# Mutating a minibinder against a pentapeptide repeat protein

The target is a bacterial pentapeptide repeat-containing protein.

Target sequence: MNKEIKISIKSRWTGSILFEYSSVGNTLAKTVTEALKGGANLYGADLYGADLRGADLREAVLRGADLYGADLYGANLRGADLRGAD

Starting minibinder: DPSPASPAARIALVRSLIAELEKRIEANAKQGEDRKPPPPAKGPPIRVDVDDPNAILDSVKRGRLRPRVGKAVLKALLGNLEKELEEEKKQ

Here is the predicted structure of the unmutated complex.
């Protein structure tokens, strides 16, 4: 019963998958963190309504991302690039 | 050398700036939308001191951050400050 949870980060523009991660107990915040560790380009990521509380987003490149309704309470954004994000 | 603001004073400042941005977001919605369609141009990163709430607000006023993004950044800072305050109470 310990199922892995697959979460995809998709482009807000095309719907294509930018990054995908499976883990037991996975969350969108963990998936975003893993994408950043791997150097994934999250330009234009669809993070609408995302729960990113406490996420480690240091040095994240989130240009053009859709963050409308996203919850960033306690996230670490030091060095992040948020140009054009919503 | 000025003394650091108390943890409670820093939290109060951040909450007041969040309220200011909420007013700007509401006003922009009534005048039309504050949404900007184009993605950012290629160029060097624009750095904002995300630990300085006044710098975050100034970046919004200068058009470097959208108001909703500035609010989200201030909420991130708020959560970190509240965590620091709770940890200080354990000491």
């Amino acid at each position: 019963m310990n199922k892995e949870i697959k979460i995809s980060i998709k482009s807000r523009w095309t719907g294509s998958i930018l990054f995908e991660y499976s883990s037991v107990g996975n969350t969108l915040a963990k998936t975003v963190t893993e994408a950043l560790k791997g150097g994934a380009n999250l330009y234009g990521a669809d993070l609408y309504g995302a729960d990113l509380r406490g996420a480690d987003l240091r040095e994240a490149v989130l240009r053009g991302a859709d963050l409308y309704g996203a919850d960033l309470y306690g996230a670490n954004l030091r060095g992040a690039d948020l140009r054009g994000a919503d | 050398d000025p003394s650091p603001a108390s943890p409670a004073a820093r939290i109060a400042l951040v909450r007041s700036l969040i309220a200011e941005l909420e007013k700007r977001i509401e006003a922009n919605a009534k005048q039309g939308e504050d949404r900007k369609p184009p993605p950012p141009a290629k160029g060097p990163p624009i750095r904002v001191d995300v630990d300085d709430p006044n710098a975050i607000l100034d970046s919004v006023k200068r058009g470097r951050l959208r108001p909703r993004v500035g609010k989200a950044v201030l909420k991130a800072l708020l959560g970190n400050l509240e965590k620091e305050l709770e940890e200080e109470k354990k000491q």

All structures and binding effects described here are predicted by computation, not measured.

## Trial 1

The binder receives L65F in a loop and G79K in helix 3. L65 only grazes target L82, and G79 grazes target Y73 and G74. The pair is predicted to bind worse, so the starting design remains the incumbent. No reliable model of the complex emerges to explain why.

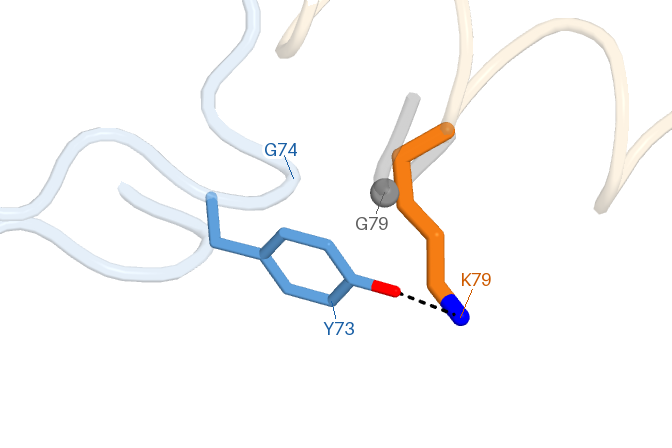
G79K beside target Y73 and G74, with the old residue gray, the new one orange and target residues blue. Each close-up shows one of several predicted models, with close polar atoms joined by dashes; the text counts only contacts that most of the models share.

## Trial 2

R47K in a loop and K75R in helix 3 both conserve positive charge. R47 lightly touches target E59 and G79, while K75 skims target L72, Y73 and G74.

The mutations are expected to enhance affinity greatly, and both enter the incumbent. K47 forms a salt bridge with target E59 and rests against target G79. R75 pairs with target D71 and lies against target Y73. Side-chain geometry probably lets each charge meet its partner, although neither mutation can be credited alone.

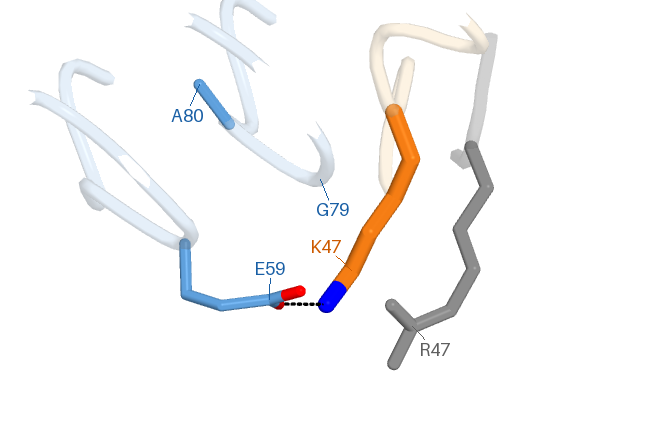
R47K with target E59, G79 and A80.

## Trial 3

L65M and R66K alter adjacent loop residues. L65 rests on target L82, and R66 both lies against target D86 and forms a salt bridge with it. The calculation disfavors the pair. M65 has no stable contact and K66 only brushes D86, suggesting that preserving hydrophobicity and charge does not preserve fit.

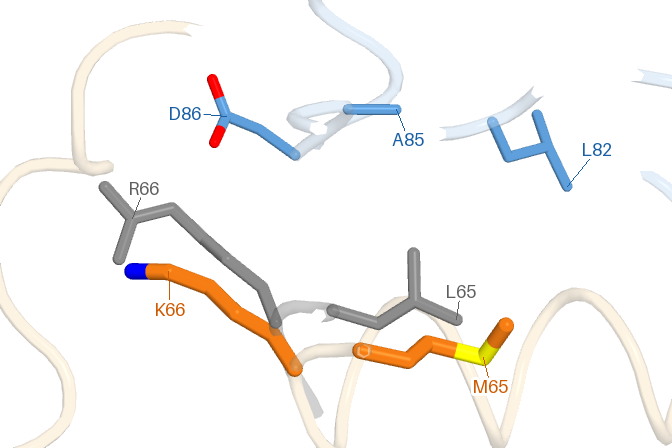
R66K and L65M near target L82, A85 and D86.

## Trial 4

D1S, K36P, P38A and K42D all fall in loops. D1 has no lasting contact, K36 grazes target D86, P38 leans on D86, and K42 makes a backbone hydrogen bond with target R83.

This variant is predicted to bind better and becomes the incumbent. A38 retains the D86 contact, S1 and P36 have no steady partner, and D42 only skims target R63 and R83. The benefit may be indirect, since binder R35 and L78 now settle against target Y68 and Y73, respectively.

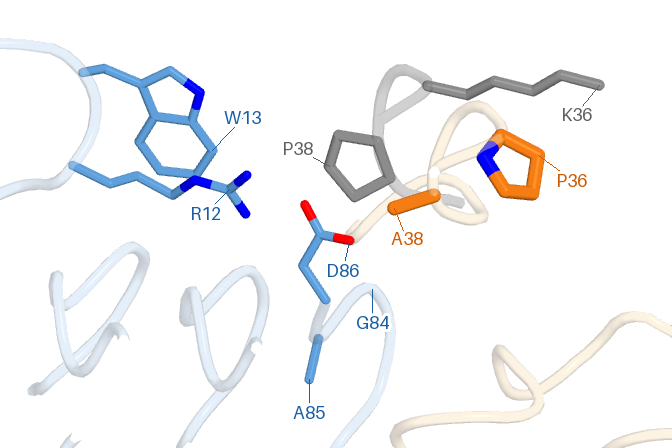
P38A and K36P with target R12, W13 and G84 to D86.

## Trial 5

The loop mutations are P45Y, I46Q, V48A and L65E. P45 contacts target D81, and L65 contacts target L82. I46 and V48 make backbone hydrogen bonds along target G79 to L82, with I46 against target R83 and V48 among target L77, A80 and L82.

Predicted binding is far weaker, and the binder cannot be placed with confidence. Shrinking V48 and introducing charge beside target L82 plausibly undermine a hydrophobic patch.

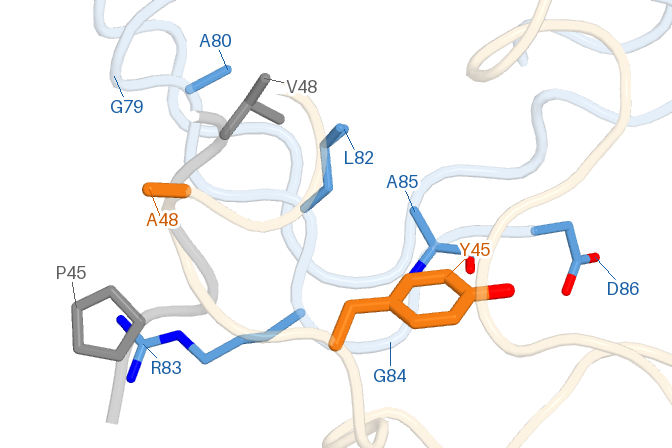
V48A and P45Y near target G79, A80 and L82 to D86.

## Trial 6

V69P and A76L change helix 3. V69 contacts target A85 and D86. A76 nestles among target L72, A75 and L77, its backbone hydrogen-bonded to that of target G74. The pair is strongly disfavored by the calculation, which finds no dependable binding mode. Proline may distort the helix, and leucine may be too large for so close an approach.

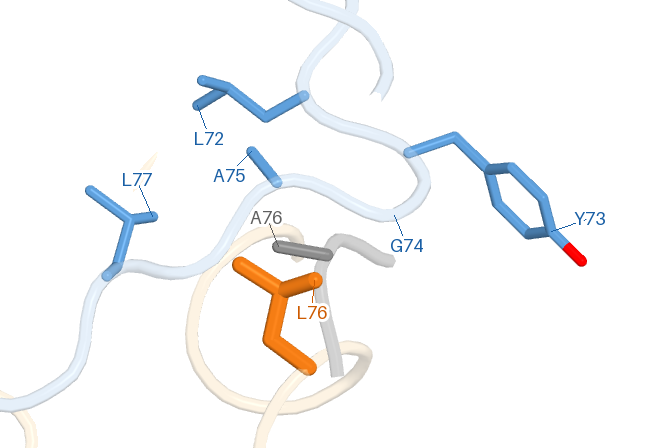
A76L with target L72 to A75 and L77.

## Trial 7

I46H in the loop accompanies A72G in helix 3. I46 lies against target R83 and makes backbone hydrogen bonds with target D81 and L82, while A72 scarcely reaches target L72.

Predicted affinity is essentially unchanged, and the incumbent stays. H46 keeps the R83 contact but loses those bonds, and G72 remains marginal. New hydrogen bonds, from binder G43 to target R83 and binder R68 to target Y68, may compensate.

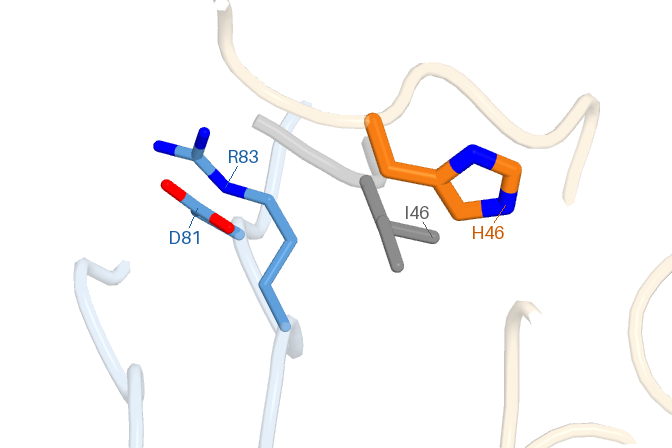
I46H beside target D81 and R83.

## Trial 8

L65Y replaces the loop leucine resting on target L82, and R75G removes the helical side chain engaging target D71 and Y73. Together they are expected to reduce affinity. Y65 still contacts L82, but G75 loses the salt bridge and only brushes Y73. The missing arginine is a likely cause, though it is not tested alone.

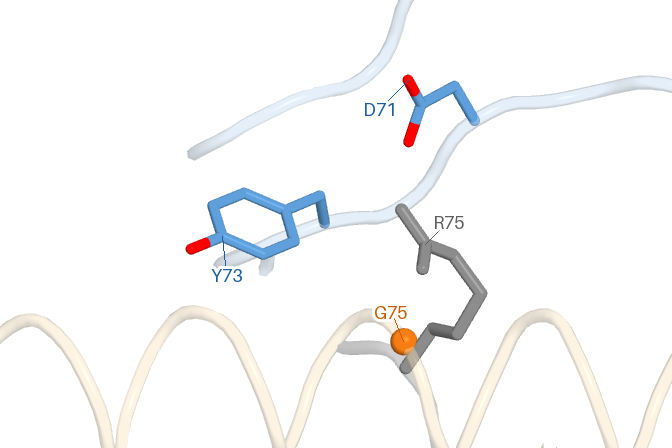
R75G with target D71 and Y73.

## Trial 9

A72L and A76K enlarge alanines in helix 3. A72 grazes target L72, whereas A76 sits against target L72, A75 and L77. The variant is predicted to bind far worse and has no trustworthy bound structure. A long, charged lysine probably suits this nonpolar site poorly, and the added leucine may also crowd it.

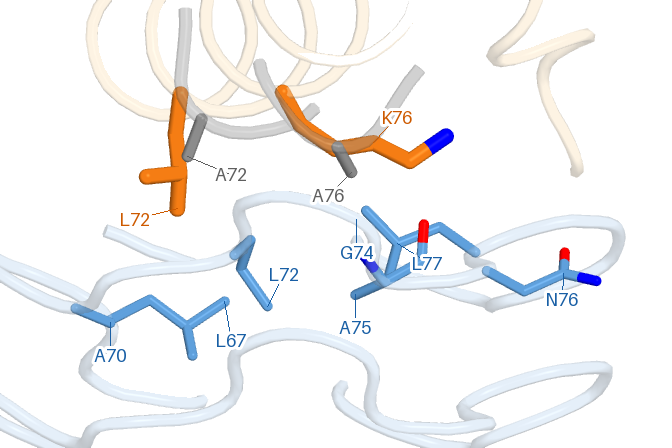
A76K and A72L near target L67, A70, L72 and G74 to L77.

## Trial 10

Also in helix 3, A76H changes the alanine beside target L72, A75 and L77, and L78I changes the leucine on target Y73. The calculation strongly disfavors them, leaving the binding geometry unresolved. As in trials 6 and 9, excess bulk at binder position 76 is a reasonable inference, although each case includes another mutation.

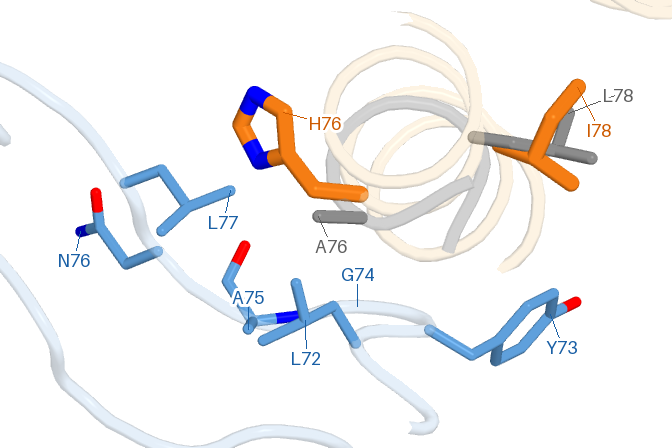
A76H and L78I with target L72 to L77.

## Trial 11

Q31N in helix 1 joins the loop mutations A38P, A41Y and R66S. Q31 has no stable contact, while A38 and R66 engage target D86. A41 rests on target Y43 and makes a backbone hydrogen bond with target R63.

The set is expected to reduce affinity sharply. N31 remains unengaged, P38, Y41 and S66 make only glancing contacts, and binder I46 loses its backbone hydrogen bonds. Loosening at several sites probably adds up.

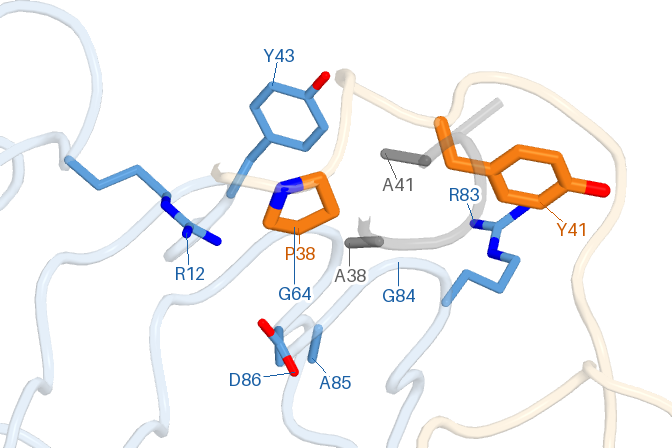
A41Y and A38P near target R12, Y43, G64 and R83 to D86.

## Trial 12

A38P returns, now with R66L. Both original loop residues lie against target D86, and R66 also forms a salt bridge with it. Predicted binding is about the same, so neither mutation is kept. P38 contacts target G84 and D86, and L66 maintains packing against D86. That salt bridge therefore appears dispensable in this setting.

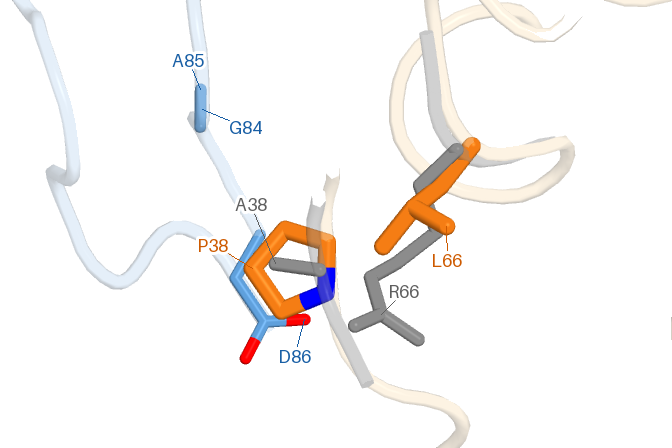
A38P and R66L with target G84, A85 and D86.

## Trial 13

R66L is paired with another loop mutation, E33Q. R66 is the salt-bridge partner of target D86, while E33 has no persistent target contact. The variant is predicted to bind more tightly and becomes the incumbent.

L66 lies against D86, and binder R68 takes over the salt bridge. Arginine and leucine both preserve packing that lysine and serine lose, suggesting that fit matters more than charge at position 66. Q33 makes no steady contact, so its contribution is unexplained.

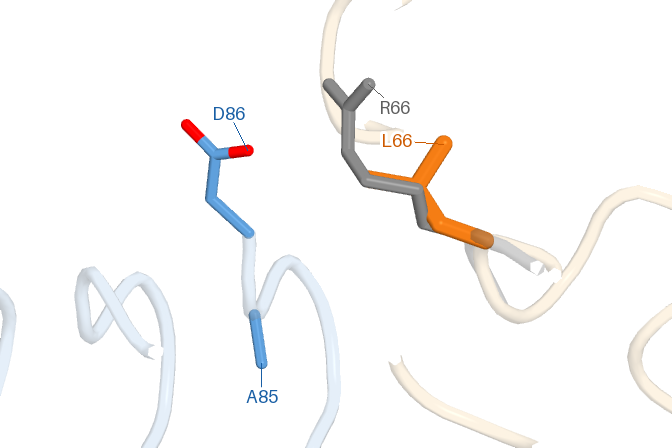
R66L beside target A85 and D86.

## Trial 14

P39F, P45Y and V48A in the loop accompany N80I in helix 3. P39 grazes target G84 and A85, P45 contacts target D81, and V48 sits among target L77, A80 and L82. N80 touches target G74 and hydrogen-bonds to the backbone of target A75.

The combination is predicted to bind much more weakly. F39 contacts target G84 and Y45 contacts target D81 and R83, but A48 disengages and I80 loses the hydrogen bond. The aromatic contacts apparently cannot repay these losses.

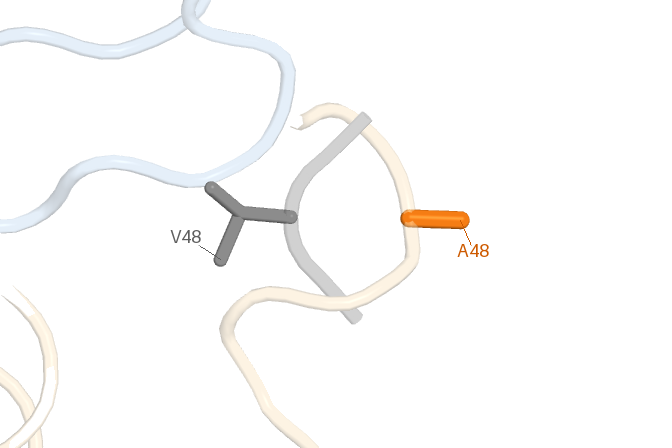
V48A, with the old binder laid onto the new pose and no target residue near enough to draw.

## Trial 15

D42M and I46N alter the loop, and V69Y and R75V alter helix 3. D42 makes a backbone hydrogen bond with target R83, and I46 runs along target D81 to R83. V69 contacts target A85 and D86, and R75 engages target D71 and Y73.

The calculation strongly disfavors the set. M42 loses its hydrogen bond, N46 its bond to target L82, and V75 the salt bridge. Y69 reaches target A65 and L67 instead, which suggests a shifted fit.

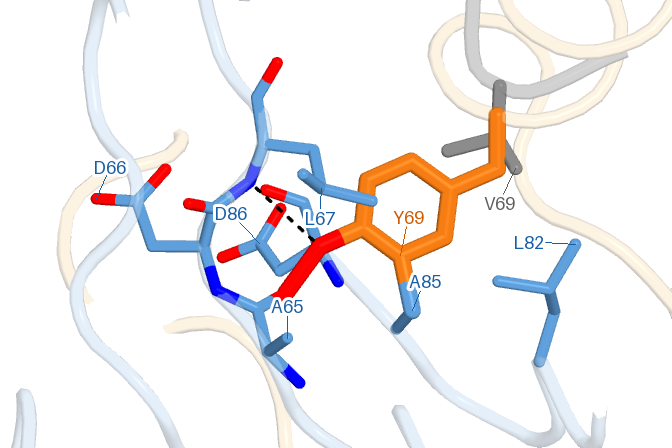
V69Y with target A65 to L67, L82, A85 and D86.

## Trial 16

A41F, D42M and I46E in the loop join E82D in helix 3. A41 contacts target Y43 and R63, D42 and I46 engage target R83, and E82 hydrogen-bonds to target Y73.

Predicted binding is far worse. D82 keeps its bond and F41 spreads across target Y43, R63, G64, R83 and G84, but M42 disengages and E46 only skims R83. Binder G43 and P44 also lose backbone hydrogen bonds. The phenyl ring may displace the loop, or target D81 may repel E46.

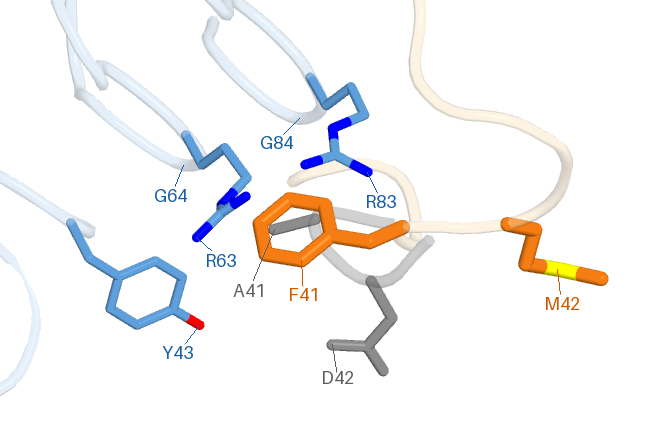
A41F and D42M near target Y43, R63, G64, R83 and G84.

## The best design

The incumbent from trial 13 is best overall and is predicted to bind far better than the start. It carries D1S, E33Q, K36P, P38A, K42D, R47K, R66L and K75R.

Final sequence: SPSPASPAARIALVRSLIAELEKRIEANAKQGQDRPPAPPADGPPIKVDVDDPNAILDSVKRGRLLPRVGKAVLRALLGNLEKELEEEKKQ

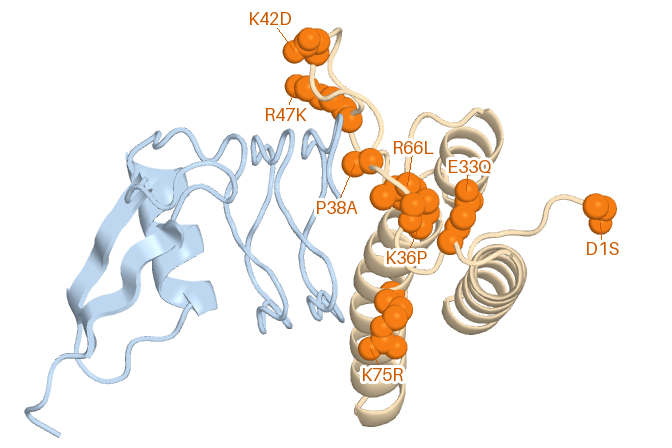
The final complex, with the target pale blue, the binder pale orange and side chains that differ from the start as orange spheres.

## What this target wants from a binder

The predictions favor a loop, binder residues 41 to 48, that makes backbone hydrogen bonds with target R63 and along target G79 to R83. They favor a small A41, with hydrophobic V48 and L65 against target L82. Binder position 46 carries isoleucine, although histidine is tolerated alongside A72G.

In helix 3, the favored residues are a compact V69, a small A76 against target L72, A75 and L77, and a polar N80 that bonds to the target backbone. Binder K47, R75, D51 and R68 supply complementary charges for target E59, D71, R78 and D86, respectively. Binder position 66 appears to need packing against D86 more than a charge.

The calculations disfavor variants that enlarge binder A41 or A76, shrink V48, replace L65 or V69, or remove the charge at position 75. Because these mutations always come with others, each warning is an inference from a recurring pattern.